We start with a 120-residue nanobody designed against a phage gp6-like head-tail connector protein from Erysipelotrichales.

Here is the target: MDNMAKLTILKNNLQMLNNTNDEYLDSLLEQAESLMKREGIQNDETMDYHMAQIDYAAFLFRKRANLEAPFPDHLRWELNNLLFSQKAR

And here is the starting design: EVQLVESGGGLVQPGGSLTLSCAASGFTFSTYMMAWYRQAPGKKRELVAGVQTDGRTRYMDSVKGRFTISRDNAKNSVYLQMNSLRAEDTAVYYCAALRGVFFPPREDYWGQGTLVTVSS

Structure prediction before any mutation:
């Protein structure tokens, strides 16, 4: 999935109708990839990876407005499933 | 000192059933995600089923409805019930223990494997 497709899905998740935050959202996608790598999850170019990256970036965006936002249970589930899949390789 | 010991493999006819067991020792079992992987000759190792620490499970598509993974934290054990076995299920099956995200350290543990052969 290319960067424009990720950005489109991320904006839809955040219900954004314009391009005002595009540069910032790109930086959050990069932050998400870095944080996932720190947890041992590599970018394997799978759909599962890209969807988890997008969900992580969305969480980072929302956490900015609410520092007490809990880490989403579904996102933890996605990341753990990526660990399962990547250990097969 | 960590050990994962698989058992229950063997020769079975197509349509048959087997239960694989994996006994764990030397680590805090309840804090690890557990999984079964398999490797057929000439193929890459693949995930068969996984169970996270909260009991939620994941299966590869080809085994859904036929295989069931379960864990028993009191016995430090994980199981794979395999029903309606097919020739393509023939493989060495490995038990694995993985740490989830946000838990240091991230050491993984693997068993030695148990052979399942599905043949007439």
């Amino acid at each position: 999935m290319d960067n424009m497709a990720k950005l489109t899905i991320l904006k839809n998740n955040l219900q954004m109708l314009n391009n005002t935050n595009d540069e910032y959202l790109d930086s959050l996608l990069e932050q998400a990839e870095s944080l996932m790598k720190r947890e041992g999850i590599q970018n394997d170019e799978t759909m599962d990876y890209h969807m988890a990256q997008i969900d992580y970036a969305a969480f980072l965006f929302r956490k900015r407005a609410n520092l007490e936002a809990p880490f989403p249970d579904h996102l933890r589930w996605e990341l753990n499933n990526l660990l399962f899949s990547q250990k097969a390789r | 000192e960590v050990q994962l010991v698989e058992s229950g493999g063997g020769l079975v006819q197509p349509g048959g059933s087997l239960t694989l067991s994996c006994a764990a020792s030397g680590f805090t079992f309840s804090t690890y995600m557990m999984a079964w992987y398999r490797q057929a000759p000439g193929k890459k190792r693949e995930l068969v089923a996984g169970v996270q620490t909260d009991g939620r499970t994941r299966y590869m598509d080809s085994v859904k409805g036929r295989f069931t993974i379960s864990r028993d934290n009191a016995k430090n054990s994980v199981y794979l019930q395999m029903n309606s076995l097919r020739a393509e299920d023939t493989a060495v099956y490995y038990c694995a223990a993985l740490r989830g995200v946000f838990f240091p350290p991230r050491e993984d543990y693997w068993g030695q494997g148990t052979l399942v052969t599905v043949s007439s």

Every structure, and every verdict on whether binding rises, falls or holds, is computed rather than measured. Numbering runs sequentially along each chain, with no antibody scheme.

The binder sits against a mostly helical surface. Its M33, A35, L47 and L98 gather around the target's F84. From CDR2, Q52, R56 and R58 reach the target's W77, N80 and N81. From CDR3, V101 and F102 cover the target's E39 and L79, while D108 forms a salt bridge with target K87. Each mutant is built on the current lead, meaning the best design so far, and compared with it.

## Mutant 1: Q52N+R56T+F102E

The binder's Q52 hydrogen-bonds to target N80 and N81, R56 pairs with target D73 and leans on W77, and F102 rests against target E39, F71 and L79. Carrying Q52N+R56T+F102E, the nanobody is predicted to be a far weaker binder than the starting design.

The shorter N52 and T56 hardly reach the target. E102 finds a salt bridge with target R76, but leaves the phenylalanine's partners behind. Lost packing in both loops is the likely cost.

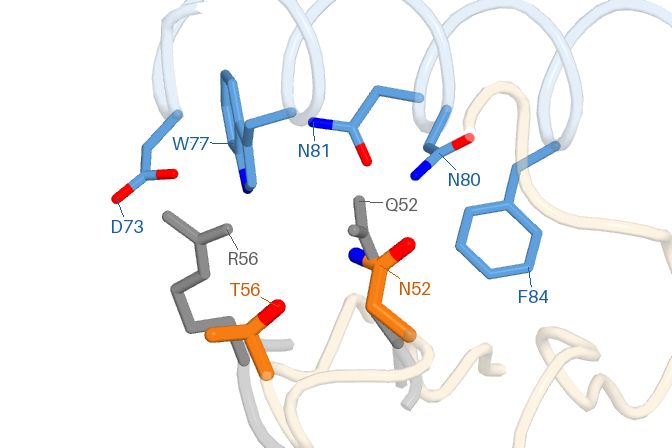
Q52N and R56T near target D73, W77, N80, N81 and F84, with old side chains gray, new ones orange and target residues blue. Dashes in these pictures mark polar contacts in a single prediction; a bond that most other predictions lack is treated as absent in the text.

## Mutant 2: R99N

In CDR3, R99 only brushes the target's L83. With R99N, predicted affinity improves on the current lead.

N99 is just as peripheral. Elsewhere, binder R58 settles against target W77, and binder D54 is no longer near the like charge of target D73, although R56 loses its salt bridge and Q52 its bond to target N81. The contacts at position 99 don't explain the gain, which may be indirect. We carry R99N forward.

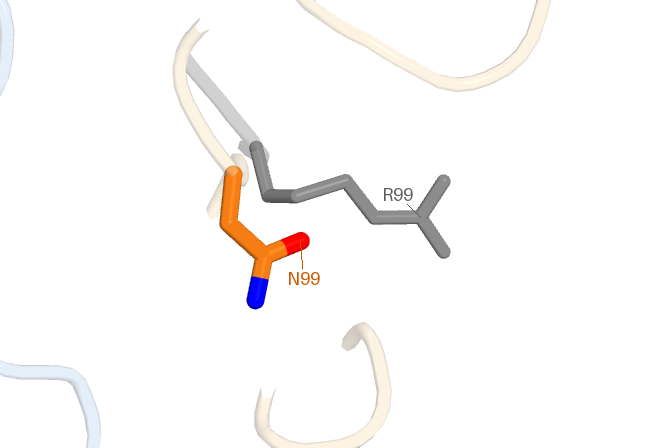
R99N, with no target residue near enough to be drawn.

## Mutant 3: Q52Y+T57I+R58Y

In CDR2, Q52 lies against target W77, N80 and F84, T57 grazes W77, and R58 hydrogen-bonds to target N81 and S85. Placed in the current lead, Q52Y+T57I+R58Y shifts modelled binding unfavorably.

Y52 keeps the glutamine's neighbors and bonds to target N81, but Y58 makes little contact. Binder M33 and A35 also lose their hold on target L83 and F84, respectively. The added rings may unseat the binder, though we can't single one out.

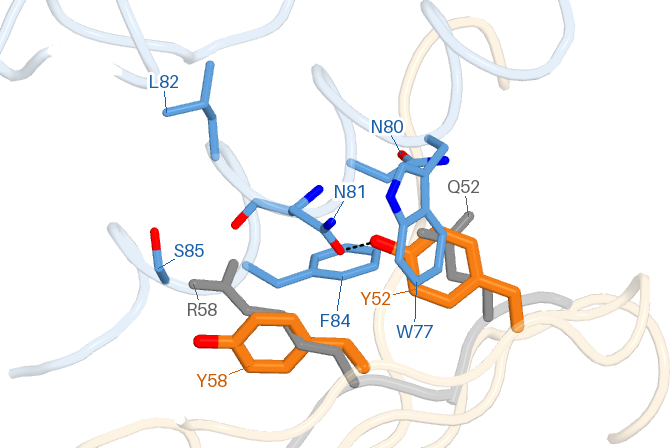
Q52Y and R58Y beside target W77, N80, N81, F84 and S85.

## Mutant 4: M33I+Q52T+L98F

The binder's M33, Q52 and L98 come from different loops, and all touch the target's F84. The computed effect of M33I+Q52T+L98F on binding is severely detrimental.

This mutant cannot be placed reliably on the target, so we have no new contacts to read. Reshaping several walls of the pocket around target F84 plausibly spoils its fit.

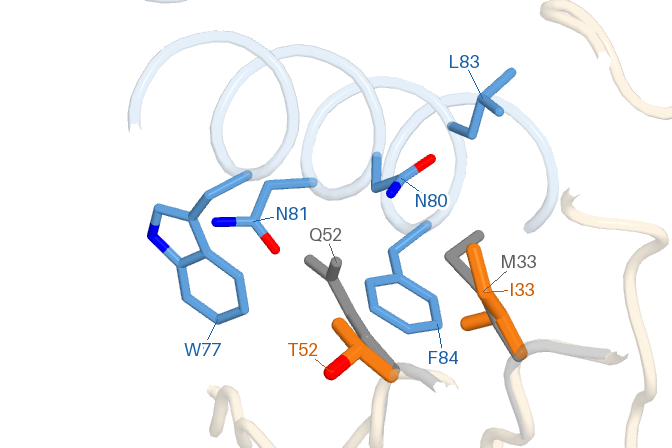
Q52T and M33I, laid onto the earlier design's pose, near target W77, N80, L83 and F84.

## Mutant 5: R56G+F102E+R106K

In the current lead, R56 leans on target W77, F102 covers target E39, F71 and L79, and R106 has no stable partner. Against the target, R56G+F102E+R106K is expected to make for a much worse binder.

G56 has no side chain to lay on the tryptophan, and K106 stays unengaged. E102 again pairs with target R76 and gives up the phenylalanine's contacts. That salt bridge seems too little to cover the combined losses.

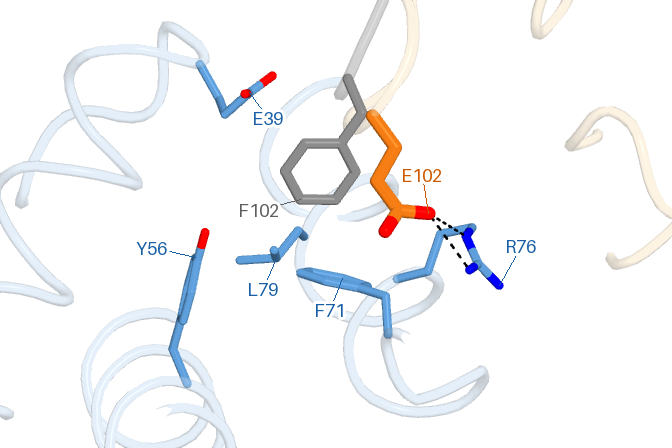
F102E among target E39, F71, R76 and L79.

## Mutant 6: T57S+F102G

The binder's T57 only skims target W77, whereas F102 has its ring contacts and a backbone hydrogen bond to target E39. By prediction, the T57S+F102G mutant may well bind far less tightly than the current lead.

S57 has no lasting contact, and G102 scarcely meets target F71 and R76. Binder V101 and D108 also lose packing against target L83 and K87, respectively. Glycine removes the ring and adds flexibility, which may loosen CDR3 more widely.

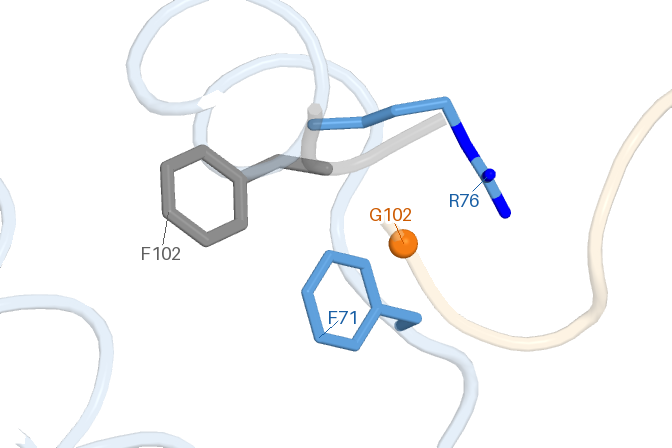
F102G near target F71 and R76, with the old binder laid onto the new pose.

## Mutant 7: A35V+R56V+L98D

The binder's A35 and L98 flank target F84, with L98 also touching K87, and binder R56 rests on target W77. Carrying A35V+R56V+L98D, the nanobody is predicted to be a much weaker binder.

No dependable bound arrangement emerges. We can suspect that valine crowds target F84, or that burying an aspartate beside that ring is costly, but we can't separate the three mutations.

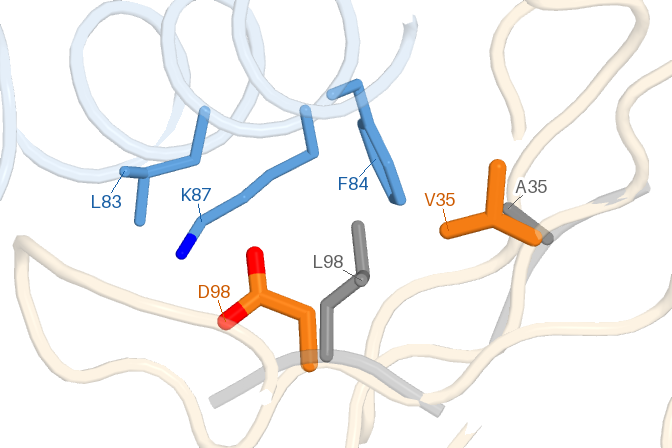
L98D and A35V, laid onto the earlier design's pose, beside target L83, F84 and K87.

## Mutant 8: V101L

The binder's V101 nestles among target E39, L79 and L83, and its backbone hydrogen-bonds to target N80. With V101L, computed affinity declines from the current lead.

Leucine reaches target R76 but loses L83 and the backbone bond, and binder F102 slips off target L79. Both side chains are hydrophobic, so the likely issue is shape: the compact valine seems to let the loop sit closer.

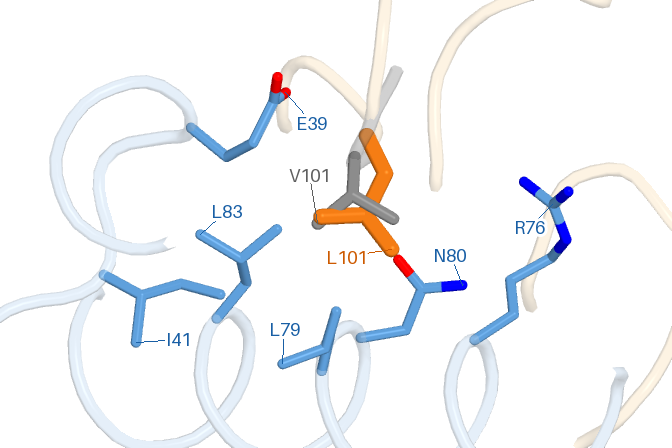
V101L among target E39, R76, L79, N80 and L83.

## Mutant 9: G50F

At the base of CDR2, G50 makes only glancing contact with the target's F84. Placed in the current lead, G50F shifts predicted binding unfavorably.

The new ring touches target W77, N80, N81 and F84. But binder M33 loses target N80 and L83, and binder A35 loses F84. The ring appears to win its contacts by displacing ones already in place.

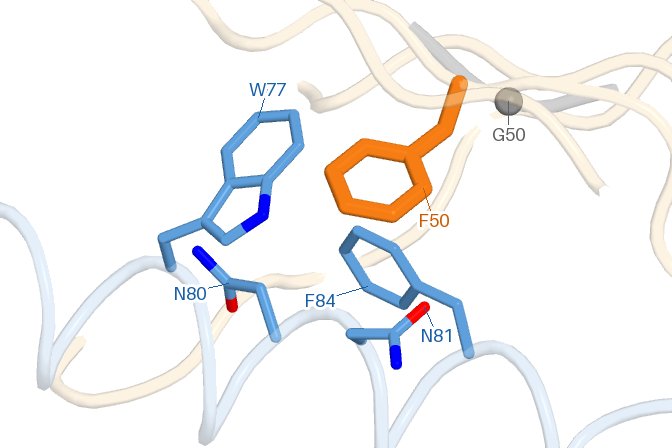
G50F facing target W77, N80, N81 and F84.

## Mutant 10: Q52F

The binder's Q52 lies against target W77, N80 and F84, with a hydrogen bond to N80. The modelled effect of Q52F on binding is detrimental.

Phenylalanine keeps those neighbors and adds target N81, but its side chain cannot make the hydrogen bond. Polar contacts gained by binder R56 and R58 don't compensate. This single mutation suggests that glutamine's amide matters along with its packing.

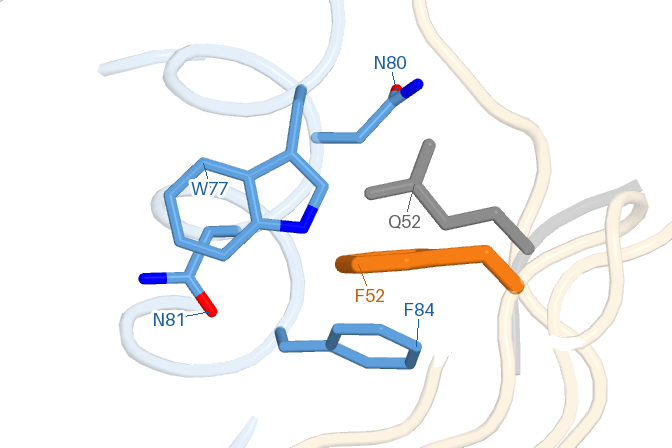
Q52F against target W77, N80, N81 and F84.

## Mutant 11: G50L+R56S+R58Y

Within CDR2, G50 sits at the edge of target F84, R56 rests on target W77, and R58 engages target W77, N81 and S85. G50L+R56S+R58Y is predicted to make for a far worse binder.

The complex is too uncertain to give us contacts. Bulk at position 50 and tyrosine at 58 have each appeared in an earlier setback, so either could contribute.

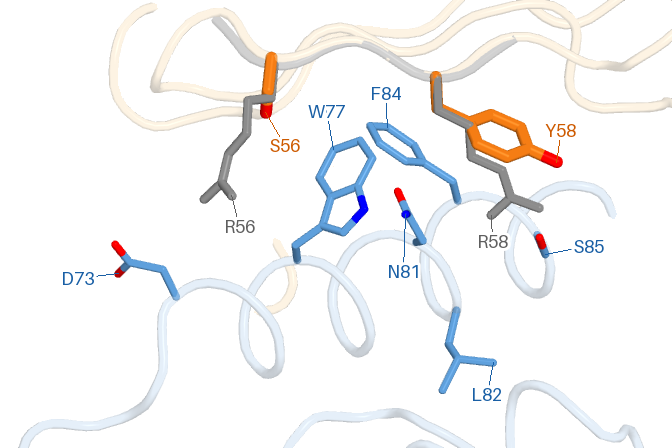
R58Y and R56S, laid onto the earlier design's pose, near target D73, W77, N81 and S85.

## Mutant 12: T57F+F102N

Once more, binder T57 grazes target W77, and F102 lies across target E39, F71 and L79. As modelled, the T57F+F102N mutant may well bind as tightly as the current lead.

F57 stays marginal. N102 keeps contact with target F71 and hydrogen-bonds to R76, while binder V101 trades target L83 for R76. So position 102 need not be aromatic, at least alongside F57, perhaps because asparagine still covers F71. We keep the current lead.

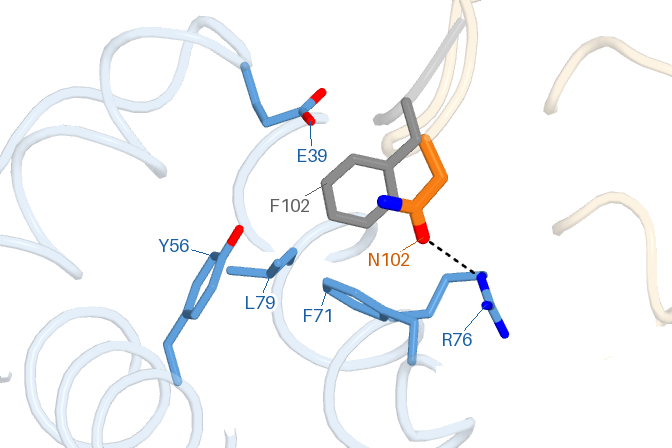
F102N among target E39, F71, R76 and L79.

## Mutant 13: R58I

The binder's R58 leans on target W77 and N81, and hydrogen-bonds to the N81 backbone and to S85. Carrying R58I, the nanobody is expected to bind about as well as the current lead.

Isoleucine gives up those bonds and sits against target N81 and F84, while binder Q52 gains hydrogen bonds to target N81 and the W77 backbone. The exchange looks roughly even, and R58I is not carried forward.

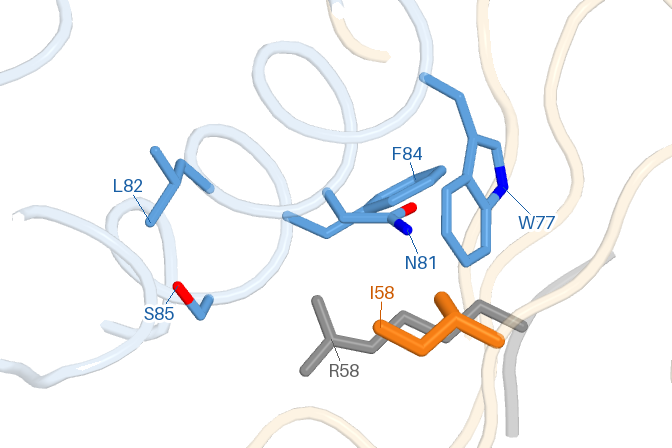
R58I beside target W77, N81, F84 and S85.

## Mutant 14: R56S+R58V+G100E

The binder's R56 and R58 both touch target W77, with R58 also bonding to N81 and S85, while binder G100 skims target N80 and L83. With R56S+R58V+G100E, predicted affinity improves on the current lead.

S56 still touches target W77, V58 meets N81 and F84, and E100 rests on N80. Binder Q52 adds hydrogen bonds to target N81 and the W77 backbone, and binder D54 bonds to W77, though D108 loses packing against target K87. Smaller side chains may let CDR2 settle closer, but no one mutation can take the credit. All three go forward.

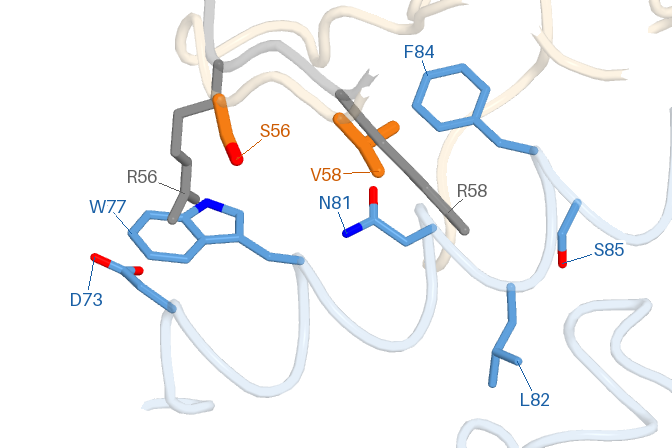
R58V and R56S near target D73, W77, N81, F84 and S85.

## Mutant 15: S56H+E100P

The binder's S56 now touches target W77, and E100 touches target N80. Placed in the current lead, S56H+E100P shifts computed binding favorably.

H56 stays against target W77, while P100 only brushes N80 and L83, so the contacts alone don't explain the gain. Histidine may offer the tryptophan a broader face, and proline may stiffen CDR3 in a useful shape. We keep both.

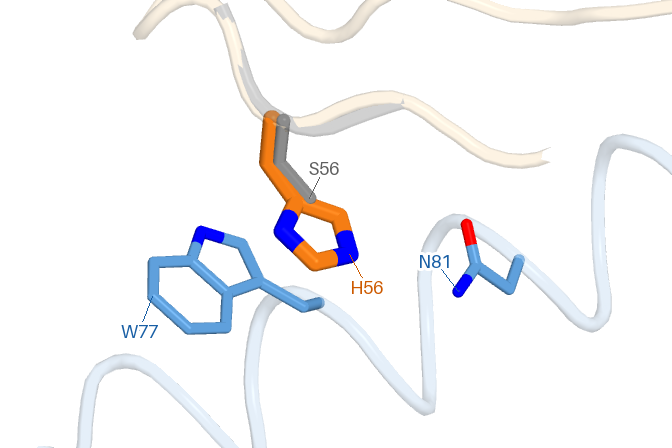
S56H beside target W77 and N81.

## Mutant 16: M33L

In CDR1, M33 spans the target's N80, L83 and F84. The predicted effect of M33L on binding is about neutral.

Leucine keeps target N80 and F84 and lets go of L83, which suggests that this particular contact is dispensable. The current lead retains its methionine.

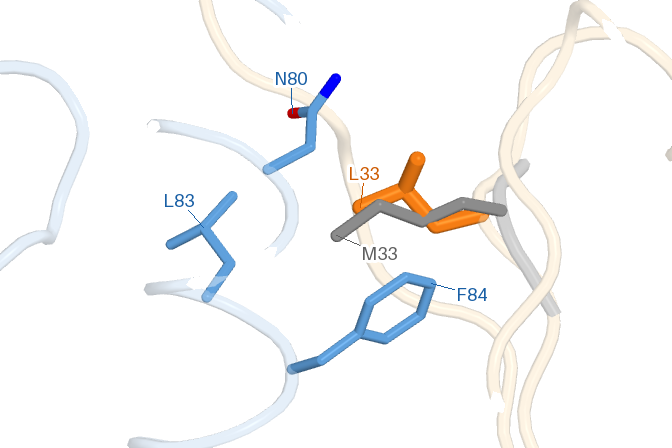
M33L against target N80, L83 and F84.

## What this target wants

The best design overall is mutant 15, which differs from the start by R56H+R58V+R99N+G100P. It is predicted to bind far better than the start, with a confidently modelled interface.

Here is its sequence: EVQLVESGGGLVQPGGSLTLSCAASGFTFSTYMMAWYRQAPGKKRELVAGVQTDGHTVYMDSVKGRFTISRDNAKNSVYLQMNSLRAEDTAVYYCAALNPVFFPPREDYWGQGTLVTVSS

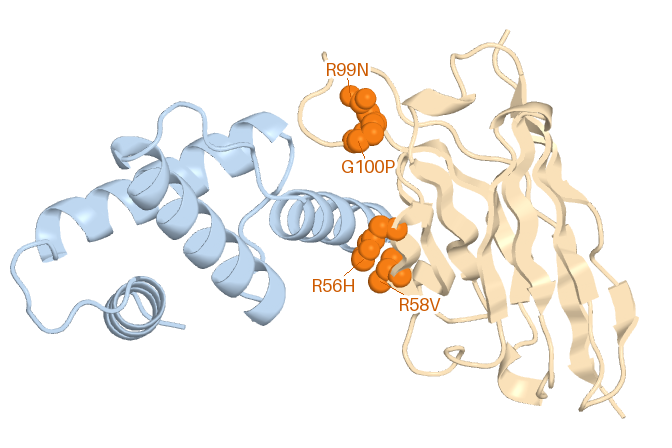
The whole final complex, with the target pale blue, the binder pale orange and side chains that differ from the start as orange spheres.

The predictions favor a snug hydrophobic pocket around target F84. The binder builds it from A35, L47, L98 and methionine or leucine at 33, with Y37 bonding to the target backbone and G50 leaving room.

Along target W77, N80 and N81, they favor glutamine at binder position 52, which both packs and hydrogen-bonds, supported by D54. Histidine at 56 and a branched hydrophobic residue at 58 suit this surface, and neither arginine appears necessary.

In CDR3, they favor a compact valine at 101 and a side chain at 102 that stays against target F71, as phenylalanine and asparagine do. Binder D108 pairs with target K87, while N99 and P100 may help through loop shape.

What the predictions advise against is bulk at binder position 50, an aromatic ring at 52 and leucine at 101. With less certainty, because those mutations came in groups, they also argue against shortening 52, tyrosine at 58, glutamate or glycine at 102, and remodelling several sides of the pocket around target F84 at once.